# Mutations in a nanobody against a ribonuclease inhibitor-like protein

The target is ribonuclease inhibitor-like isoform X2 from Bilateria, possibly one domain of it.

Target sequence, numbered sequentially: MCKLTVQCCESLCSALQSSNCVLRELDLSNNDLQDSGVKKLSDGLKIQHCKLDTLRLSGCMVTEEGCGFLSSALTSNPSHLRELDLSYNHPGDSGVKLLSEQLEDPNYTLDKLNLDHGGHTRITAGPRKCSL

Starting nanobody, also numbered sequentially rather than by an antibody scheme: QVQLQESGGGLVQAGGSLRVSCAASGRSSIALLMAWFRQAPGKEREFLAAMLLRGSTVYGDSVRGRFTISRDYAKNSVDLQLDGLRPEDTAVYYCAAAQYLRPRTAPEDYKYWGQGTQVTVSS

In silico complex, binder last:
Amino acid sequence: MCKLTVQCCESLCSALQSSNCVLRELDLSNNDLQDSGVKKLSDGLKIQHCKLDTLRLSGCMVTEEGCGFLSSALTSNPSHLRELDLSYNHPGDSGVKLLSEQLEDPNYTLDKLNLDHGGHTRITAGPRKCSL
Amino acid sequence: QVQLQESGGGLVQAGGSLRVSCAASGRSSIALLMAWFRQAPGKEREFLAAMLLRGSTVYGDSVRGRFTISRDYAKNSVDLQLDGLRPEDTAVYYCAAAQYLRPRTAPEDYKYWGQGTQVTVSS
């Protein structure tokens, strides 16, 4: 069990940028990443050899701003991520539209986008996740 | 949590038309994929049509050309226009929603369901 901070997201971003990175799934659910942590992760997701299939950020205090960072990353590297869990975050209507409308384009690989319980706090706090 | 409520069902003569509507509600009620299914007595649920948030659509083969799906984004609702109705179209019509950016036609892919509205087509 790990508590992730913005600084830990920098280390994960560096790992994602490595041409030797083999990560397919990353679950960071219930960590207080906030938009700044998501921005750091998004820099790693932009890299062409990033092969992450699944990213879970449930309950990570992501707002509209963080959705913008994720949208930019996924449109810059369209070829790998297939599932994004943003449940129990605060995307707002604009965050939802940004992610869904841009990524519906069939040139992008994203298939499942979980936005359930948007605008809710972590009503049922789950365990902090750090899984590969 | 999405809550779905269908309306607009009823009795119609063969060759007639009917419009069924589905309102989505709940504080976090934005649904990426909305669809219509139907179920006649003793049969499995049949996929009719689906629409993504940007308006991309897919239709079941049995209803292509007769049924038209549309969304009202301001009301967060999805409608199905039923034209050229036949007695075999008699069924309970269900609205469904899922968190997918790509069309799905299998009922098990849909997480949220309405209670259904009855459509009856007389000879």

The structures are computed models, and whether a mutation strengthens, weakens or preserves binding is likewise a computed judgment, not a measurement.

Step 1. The first mutation is Lys111 to Met, in CDR3 of the starting nanobody. Lys111 forms a salt bridge with the target's Asp116. The mutation is computed to be unfavorable, so the starting nanobody remains the best design so far. Met111 has only marginal contact with Asp116, and the binder's Gln99 also stops packing against that residue. The likely reason is charge: methionine is neutral and cannot pair with an aspartate.

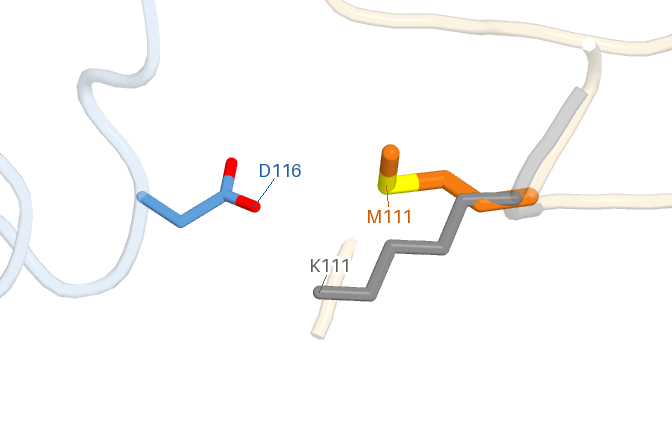
Close-up of Lys111 to Met beside the target's Asp116, with the old side chain in gray, the new one in orange and the target's residue in blue. Only one of the repeated predictions is pictured each time, with dashes for its possible hydrogen bonds; a bond that most other predictions lack is treated as absent in the text.

Step 2. Tyr100 to Trp changes another CDR3 residue, one that packs against Asp111 and Lys112 of the target. The mutant underperforms the best design so far in silico, and the starting nanobody is kept. Trp100 still packs against the same two residues, but contacts change around it. The binder's Ser28 loses a side-chain hydrogen bond to the backbone of Gly118, Arg102 no longer packs against Asp111, and Lys111 loses its salt bridge with Asp116; Leu101 gains packing on Asp111. The larger ring system may disturb its neighbors more than it helps locally.

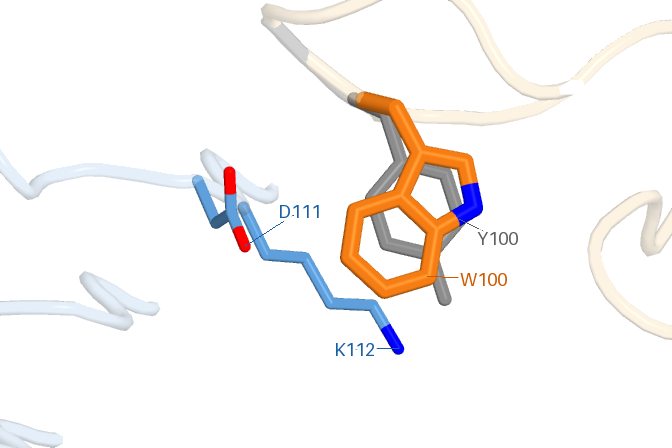
Close-up of Tyr100 to Trp with the target's Asp111 and Lys112.

Step 3. Leu101 to Ile acts at the center of CDR3. Leu101 packs against the target's Ser100, Leu103, Glu104, Leu110 and Leu113, and its backbone hydrogen-bonds with the backbone of Asp111. By the score, isoleucine is inferior here, and the best design so far does not change. Ile101 keeps the backbone pairing and most of the packing, losing Ser100 and adding Asp111. These contacts explain little. Because the two side chains are equally large and both hydrophobic, the difference probably lies in their shape.

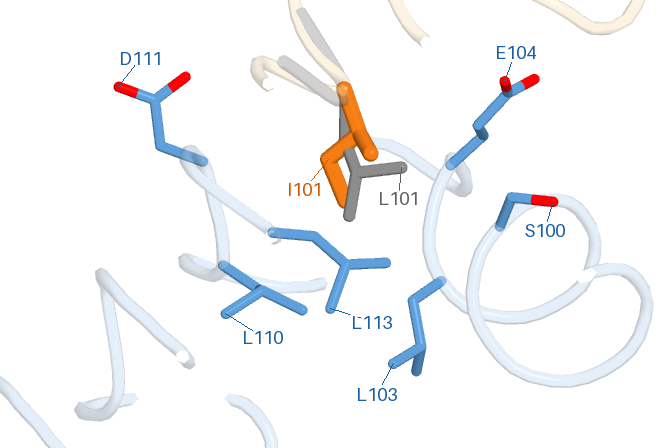
Close-up of Leu101 to Ile with the target's Ser100, Leu103, Glu104, Leu110, Asp111 and Leu113.

Step 4. Two mutations are made together: Leu52 to Thr, in CDR2, and Tyr100 to Trp again. Leu52 packs against the target's Glu104, and Tyr100 against Asp111 and Lys112. The modelled interaction gets weaker, and the starting nanobody still stands. Thr52 packs on Glu104 and adds a hydrogen bond to it, while Trp100 keeps its packing; Arg102 also gains a salt bridge with Asp111. Against this, Ser28 loses its bond to the Gly118 backbone, Ile30 its packing on Val96, and Leu53 its backbone hydrogen bond to Glu104. Since Trp100 alone is already unfavorable, the effect of Thr52 cannot be separated.

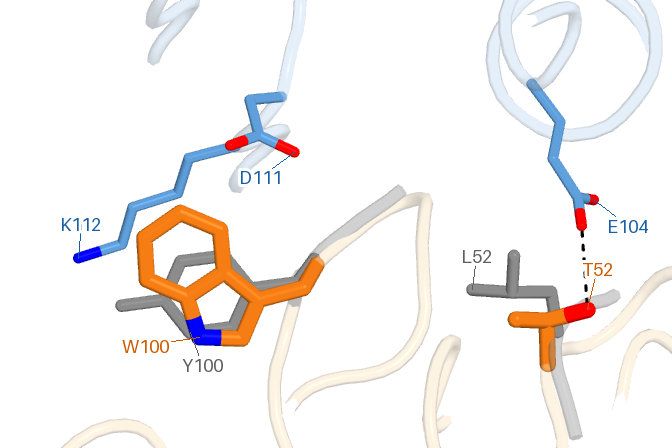
Close-up of Leu52 to Thr and Tyr100 to Trp with the target's Glu104, Asp111 and Lys112.

Step 5. This pair joins Ser28 to Tyr, in CDR1, with Gln99 to Asn, in CDR3. Ser28 packs on Gly118 of the target and hydrogen-bonds to its backbone. Gln99 pairs backbone to backbone with Leu113, and also hydrogen-bonds to and packs against Asp116. The double mutant is superior by the score and becomes the best design so far. Tyr28 packs against Pro91, Gly92, Val96 and His117, with a side-chain hydrogen bond to the Gly92 backbone. Asn99 keeps both hydrogen bonds and packs on Asn114. Some packing by Ile30, Leu32 and Leu101 is lost. The broad aromatic surface of Tyr28 plausibly helps, but the pair does not show which mutation matters more.

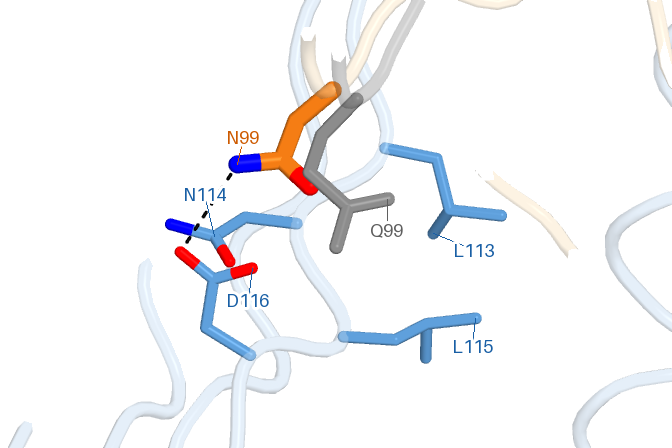
Close-up of Gln99 to Asn with the target's Leu113, Asn114, Leu115 and Asp116.

Step 6. Arg102 to Met replaces a CDR3 side chain that hydrogen-bonds to the backbone of five target residues, Leu103, Glu104, Asp105, Tyr108 and Leu110, and packs on Asp111. The mutation is expected to hurt badly, and the design from step 5 is retained. The model does not place Met102 with confidence, so no new contacts can be described. Methionine is uncharged and a poor hydrogen-bonding partner, which probably leaves the arginine's network unreplaced.

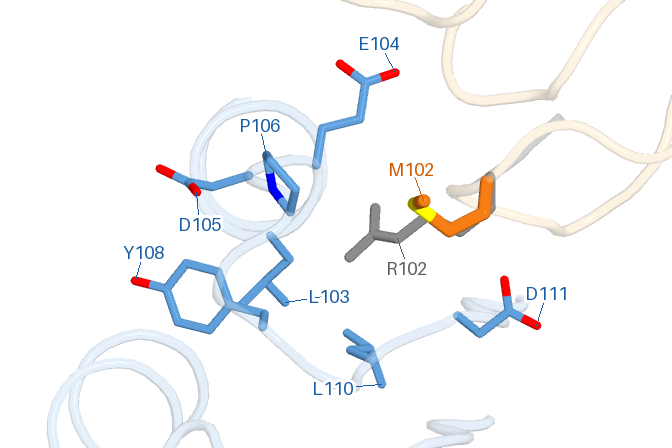
Close-up of Arg102 to Met with the target's Leu103, Glu104, Asp105, Pro106, Tyr108, Leu110 and Asp111.

Step 7. Arg104 to Asn removes a CDR3 arginine that forms a salt bridge with the target's Asp111. In silico, the mutant underperforms the best design so far, which stays in place. Asn104 finds no lasting contact, and the whole binder shifts. Tyr28 trades Pro91 and the Gly92 backbone for Asp93, and Leu52 leaves Glu104; Arg27 gains a side-chain hydrogen bond to the Gly118 backbone, and Ala31 packs on Val96. Asparagine carries no charge, so loss of the ion pair is the simplest explanation.

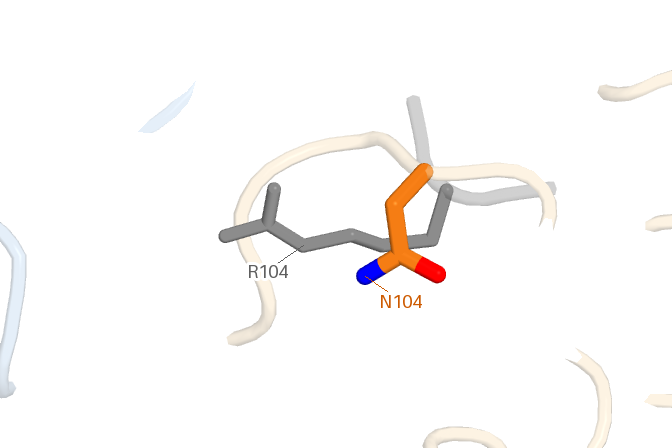
Arg104 to Asn, with the old binder laid onto the new pose; no target residue is close enough to be drawn.

Step 8. Tyr112 to Lys falls near the end of CDR3, where Tyr112 hydrogen-bonds to Asp116 of the target. The change is computed to be unfavorable, and the step 5 design is carried on. Lys112 of the binder makes no lasting contact. Elsewhere, Tyr28 exchanges packing on Pro91 for Gly118, and Leu32 gains packing on Leu113. A positive charge near an aspartate might seem attractive, but here it apparently does not make up for the lost tyrosine.

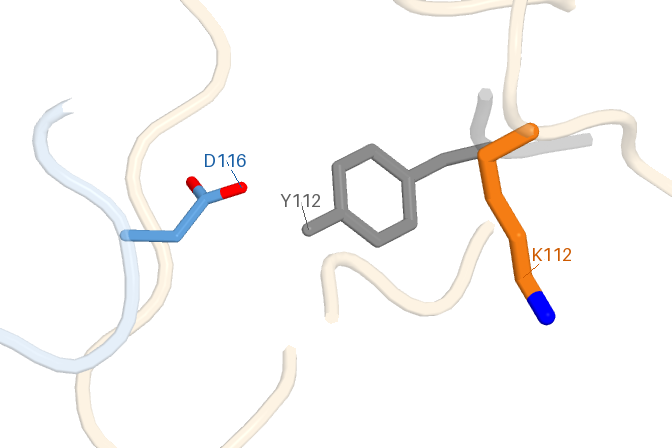
Close-up of Tyr112 to Lys with the target's Asp116.

Step 9. Leu53 to Phe enlarges a CDR2 side chain that packs against the target's Ser100 and Glu101, while the residue's backbone hydrogen-bonds to Glu104. This mutation is expected to help, and the Phe53 variant becomes the best design so far. Its listed contacts are the same as those of leucine, so they do not account for the gain. A larger, aromatic side chain may simply cover more of the same surface.

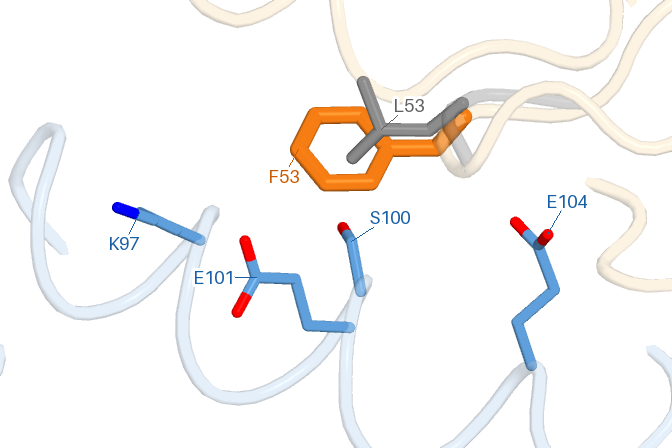
Close-up of Leu53 to Phe with the target's Lys97, Ser100, Glu101 and Glu104.

Step 10. Phe53 to Trp goes a size further at the same CDR2 position, starting from packing on Ser100 and Glu101 and the backbone hydrogen bond to Glu104. Tryptophan proves far inferior by the score, and Phe53 stays. Trp53 keeps the backbone bond and Ser100 but loses Glu101. Tyr28 also gives up Pro91, Val96 and its bond to the Gly92 backbone, gaining only Gly119, while Ile30 packs on Val96 and Leu32 on Leu113. Tryptophan is probably too bulky for this site.

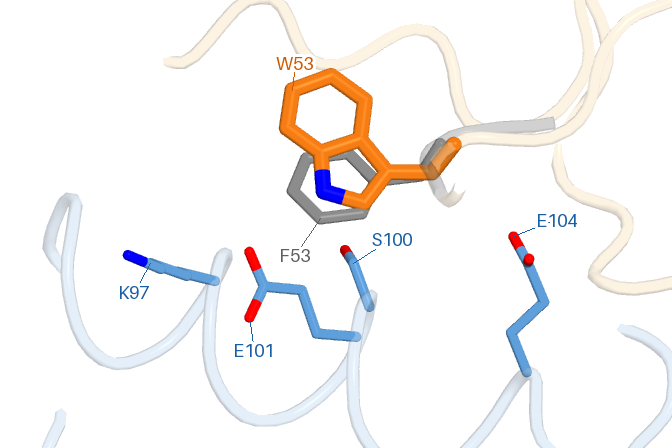
Close-up of Phe53 to Trp with the target's Lys97, Ser100, Glu101 and Glu104.

Step 11. Asn99 to Thr returns to CDR3. Asn99 packs against the target's Lys112 and Asn114, pairs backbone to backbone with Leu113, and hydrogen-bonds to Asp116. The modelled interaction gets much weaker, and the best design so far is unchanged. Thr99 keeps the backbone pairing and Asn114 but loses Lys112 and the bond to Asp116. Threonine lacks asparagine's amide group, which likely matters for reaching that aspartate.

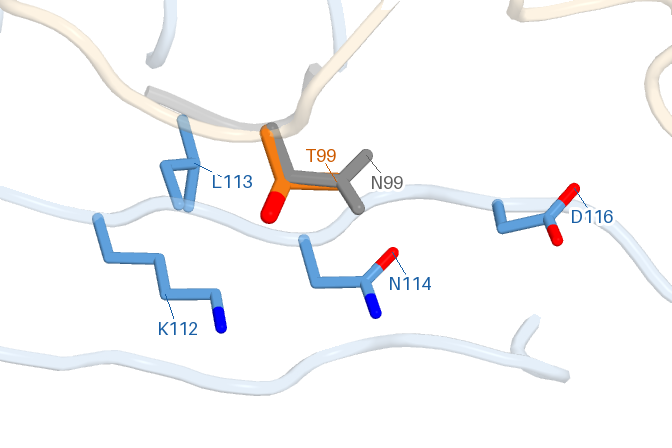
Close-up of Asn99 to Thr with the target's Lys112, Leu113, Asn114 and Asp116.

Step 12. Tyr28 to Ser and Asn99 to Gln are made together, restoring the starting residues at both positions. Tyr28 packs on Pro91, Gly92, Val96 and His117 and bonds to the Gly92 backbone; Asn99 has the contacts given in step 11. The double mutant is strongly unfavorable by computation, and the Phe53 design is kept. Ser28 has no lasting contact, whereas Gln99 retains the Leu113 pairing and the Asp116 bond, losing only Lys112 and adding packing on Asp116. Ile30, Leu32 and Leu101 gain packing on Val96, Leu113 and Glu104. Loss of the tyrosine's aromatic surface is a plausible cause, though the pair does not isolate it.

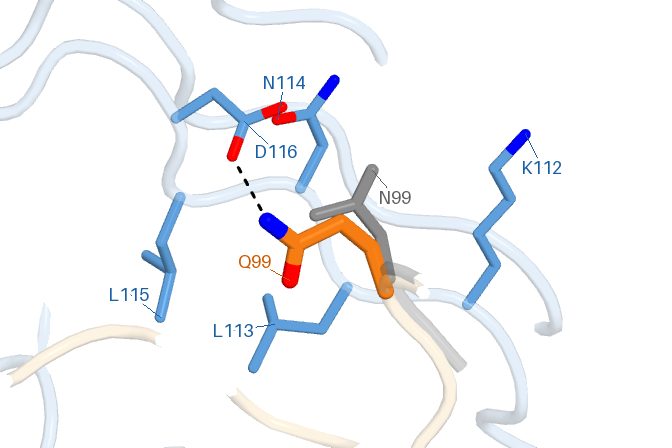
Close-up of Asn99 to Gln with the target's Lys112, Leu113, Asn114, Leu115 and Asp116.

Step 13. Arg102 to Gly removes the whole side chain that bonds to the backbone of Leu103, Glu104, Asp105, Tyr108 and Leu110 and packs on Glu104 and Asp111 of the target. It is expected to hurt severely, so Arg102 remains. Gly102 is not placed with confidence. With no side chain, glycine cannot supply the arginine's charge or its hydrogen bonds.

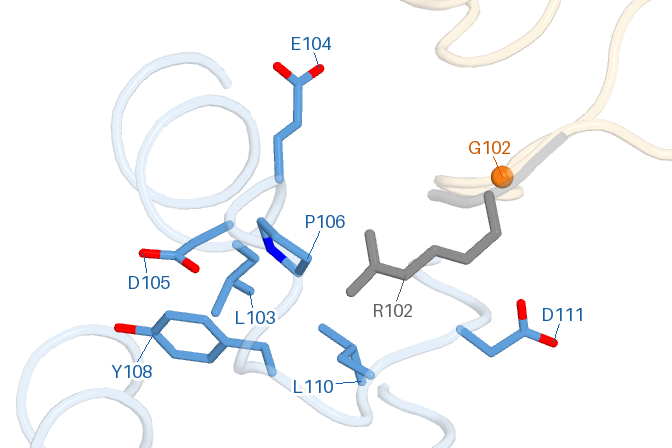
Close-up of Arg102 to Gly with the target's Leu103, Glu104, Asp105, Pro106, Tyr108, Leu110 and Asp111.

Step 14. Tyr100 to Phe strips only the hydroxyl from the CDR3 residue that packs on the target's Asp111 and Lys112. The score is essentially level with that of the best design so far, which is kept. Phe100 packs on the same two residues, suggesting that the ring matters here and the hydroxyl matters little.

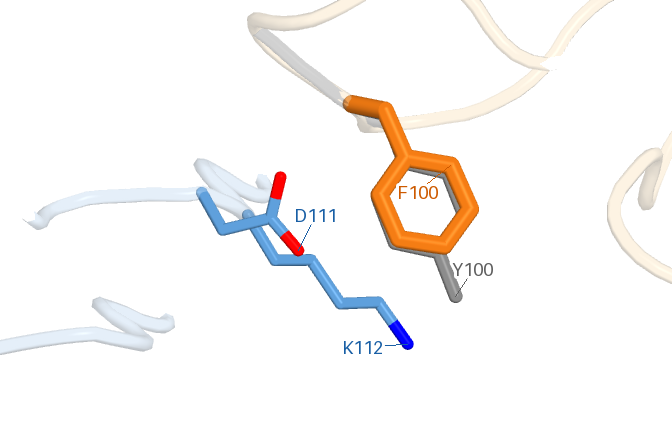
Close-up of Tyr100 to Phe with the target's Asp111 and Lys112.

Step 15. Asn99 to Gln is now made alone, against the same asparagine contacts with the target's Lys112, Leu113, Asn114 and Asp116. Glutamine is inferior by the score, and Asn99 stays. Gln99 keeps the backbone pairing with Leu113 but bonds to Asn114 instead of Asp116, and Tyr112 stops packing on Asp116. Both side chains end in an amide, so the extra length of glutamine probably places it less well.

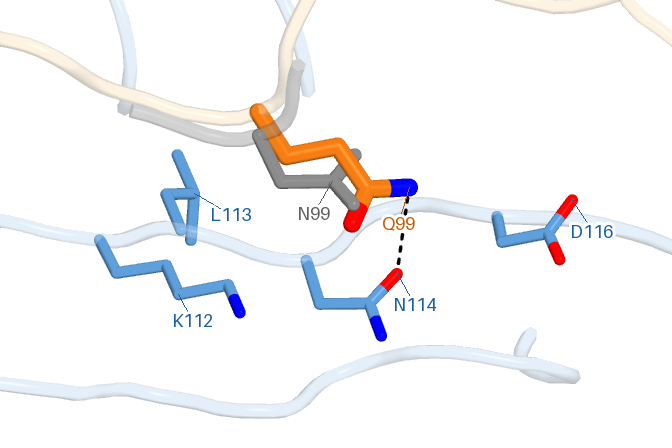
Close-up of Asn99 to Gln with the target's Lys112, Leu113, Asn114 and Asp116.

Step 16. Phe53 to Asp puts a negative charge in CDR2, in place of the ring packing on the target's Ser100 and Glu101. The mutant falls far behind in silico, and the best design so far is untouched. Asp53 hydrogen-bonds to Ser100 and keeps the backbone bond to Glu104, but its charge lies close to that glutamate. Leu52 and Arg102 lose packing on Glu104, and Asn99 its bond to Asp116. Repulsion between like charges is the likely reason.

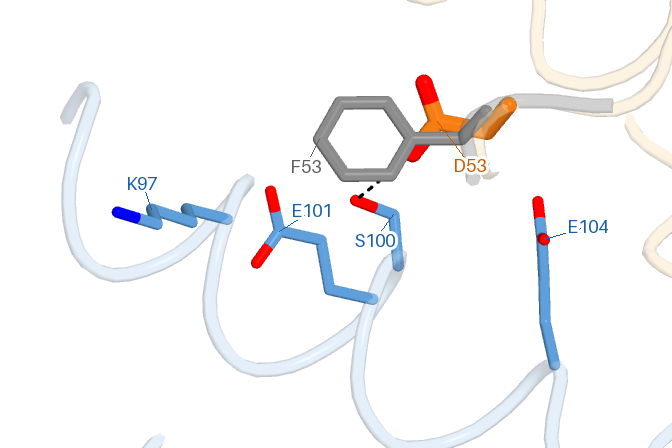
Close-up of Phe53 to Asp with the target's Lys97, Ser100, Glu101 and Glu104.

The best design overall is the one from step 9, which carries Tyr28, Phe53 and Asn99. It is predicted to be far better than the starting nanobody, with moderate confidence in its modelled interface.

Final sequence: QVQLQESGGGLVQAGGSLRVSCAASGRYSIALLMAWFRQAPGKEREFLAAMLFRGSTVYGDSVRGRFTISRDYAKNSVDLQLDGLRPEDTAVYYCAAANYLRPRTAPEDYKYWGQGTQVTVSS

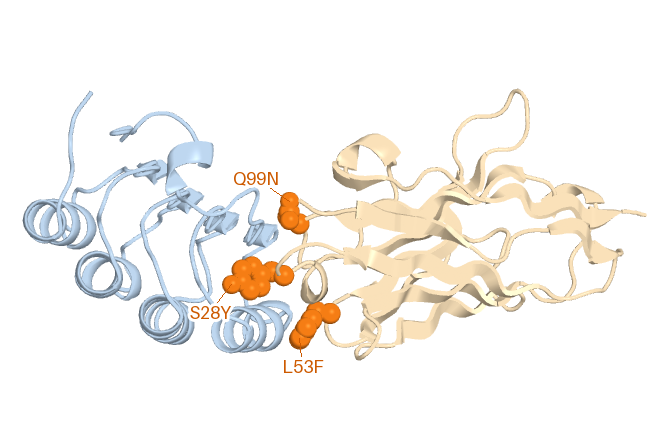
The whole final complex, target pale blue and binder pale orange, with the side chains that differ from the start as orange spheres.

The predictions favor a binder that answers this target's acidic patch with positive charge. Arg102 of the binder appears most demanding: both replacements, Met and Gly, are strongly unfavorable. Arg104 and Lys111 are best left positively charged, facing the target's Asp111 and Asp116, and Tyr112 is preferred to lysine. Position 99 favors asparagine over the longer glutamine and, more strongly, over threonine. Position 100 accepts either single-ring aromatic, Tyr or Phe, but not the larger Trp, and position 101 prefers leucine to isoleucine. In CDR2, position 53 wants a mid-sized aromatic: Phe surpasses Leu, while Trp and Asp are both much worse. Tyrosine at position 28 looks helpful, but it is only ever tested alongside a change at position 99, so its own share is uncertain. Leu52 is likewise unresolved, and Arg54, which contacts Glu101 and Glu104, is never varied. The features to avoid are negative charge near Glu104, neutral replacements for the paired arginines and lysine, and excess bulk at positions 53 and 100.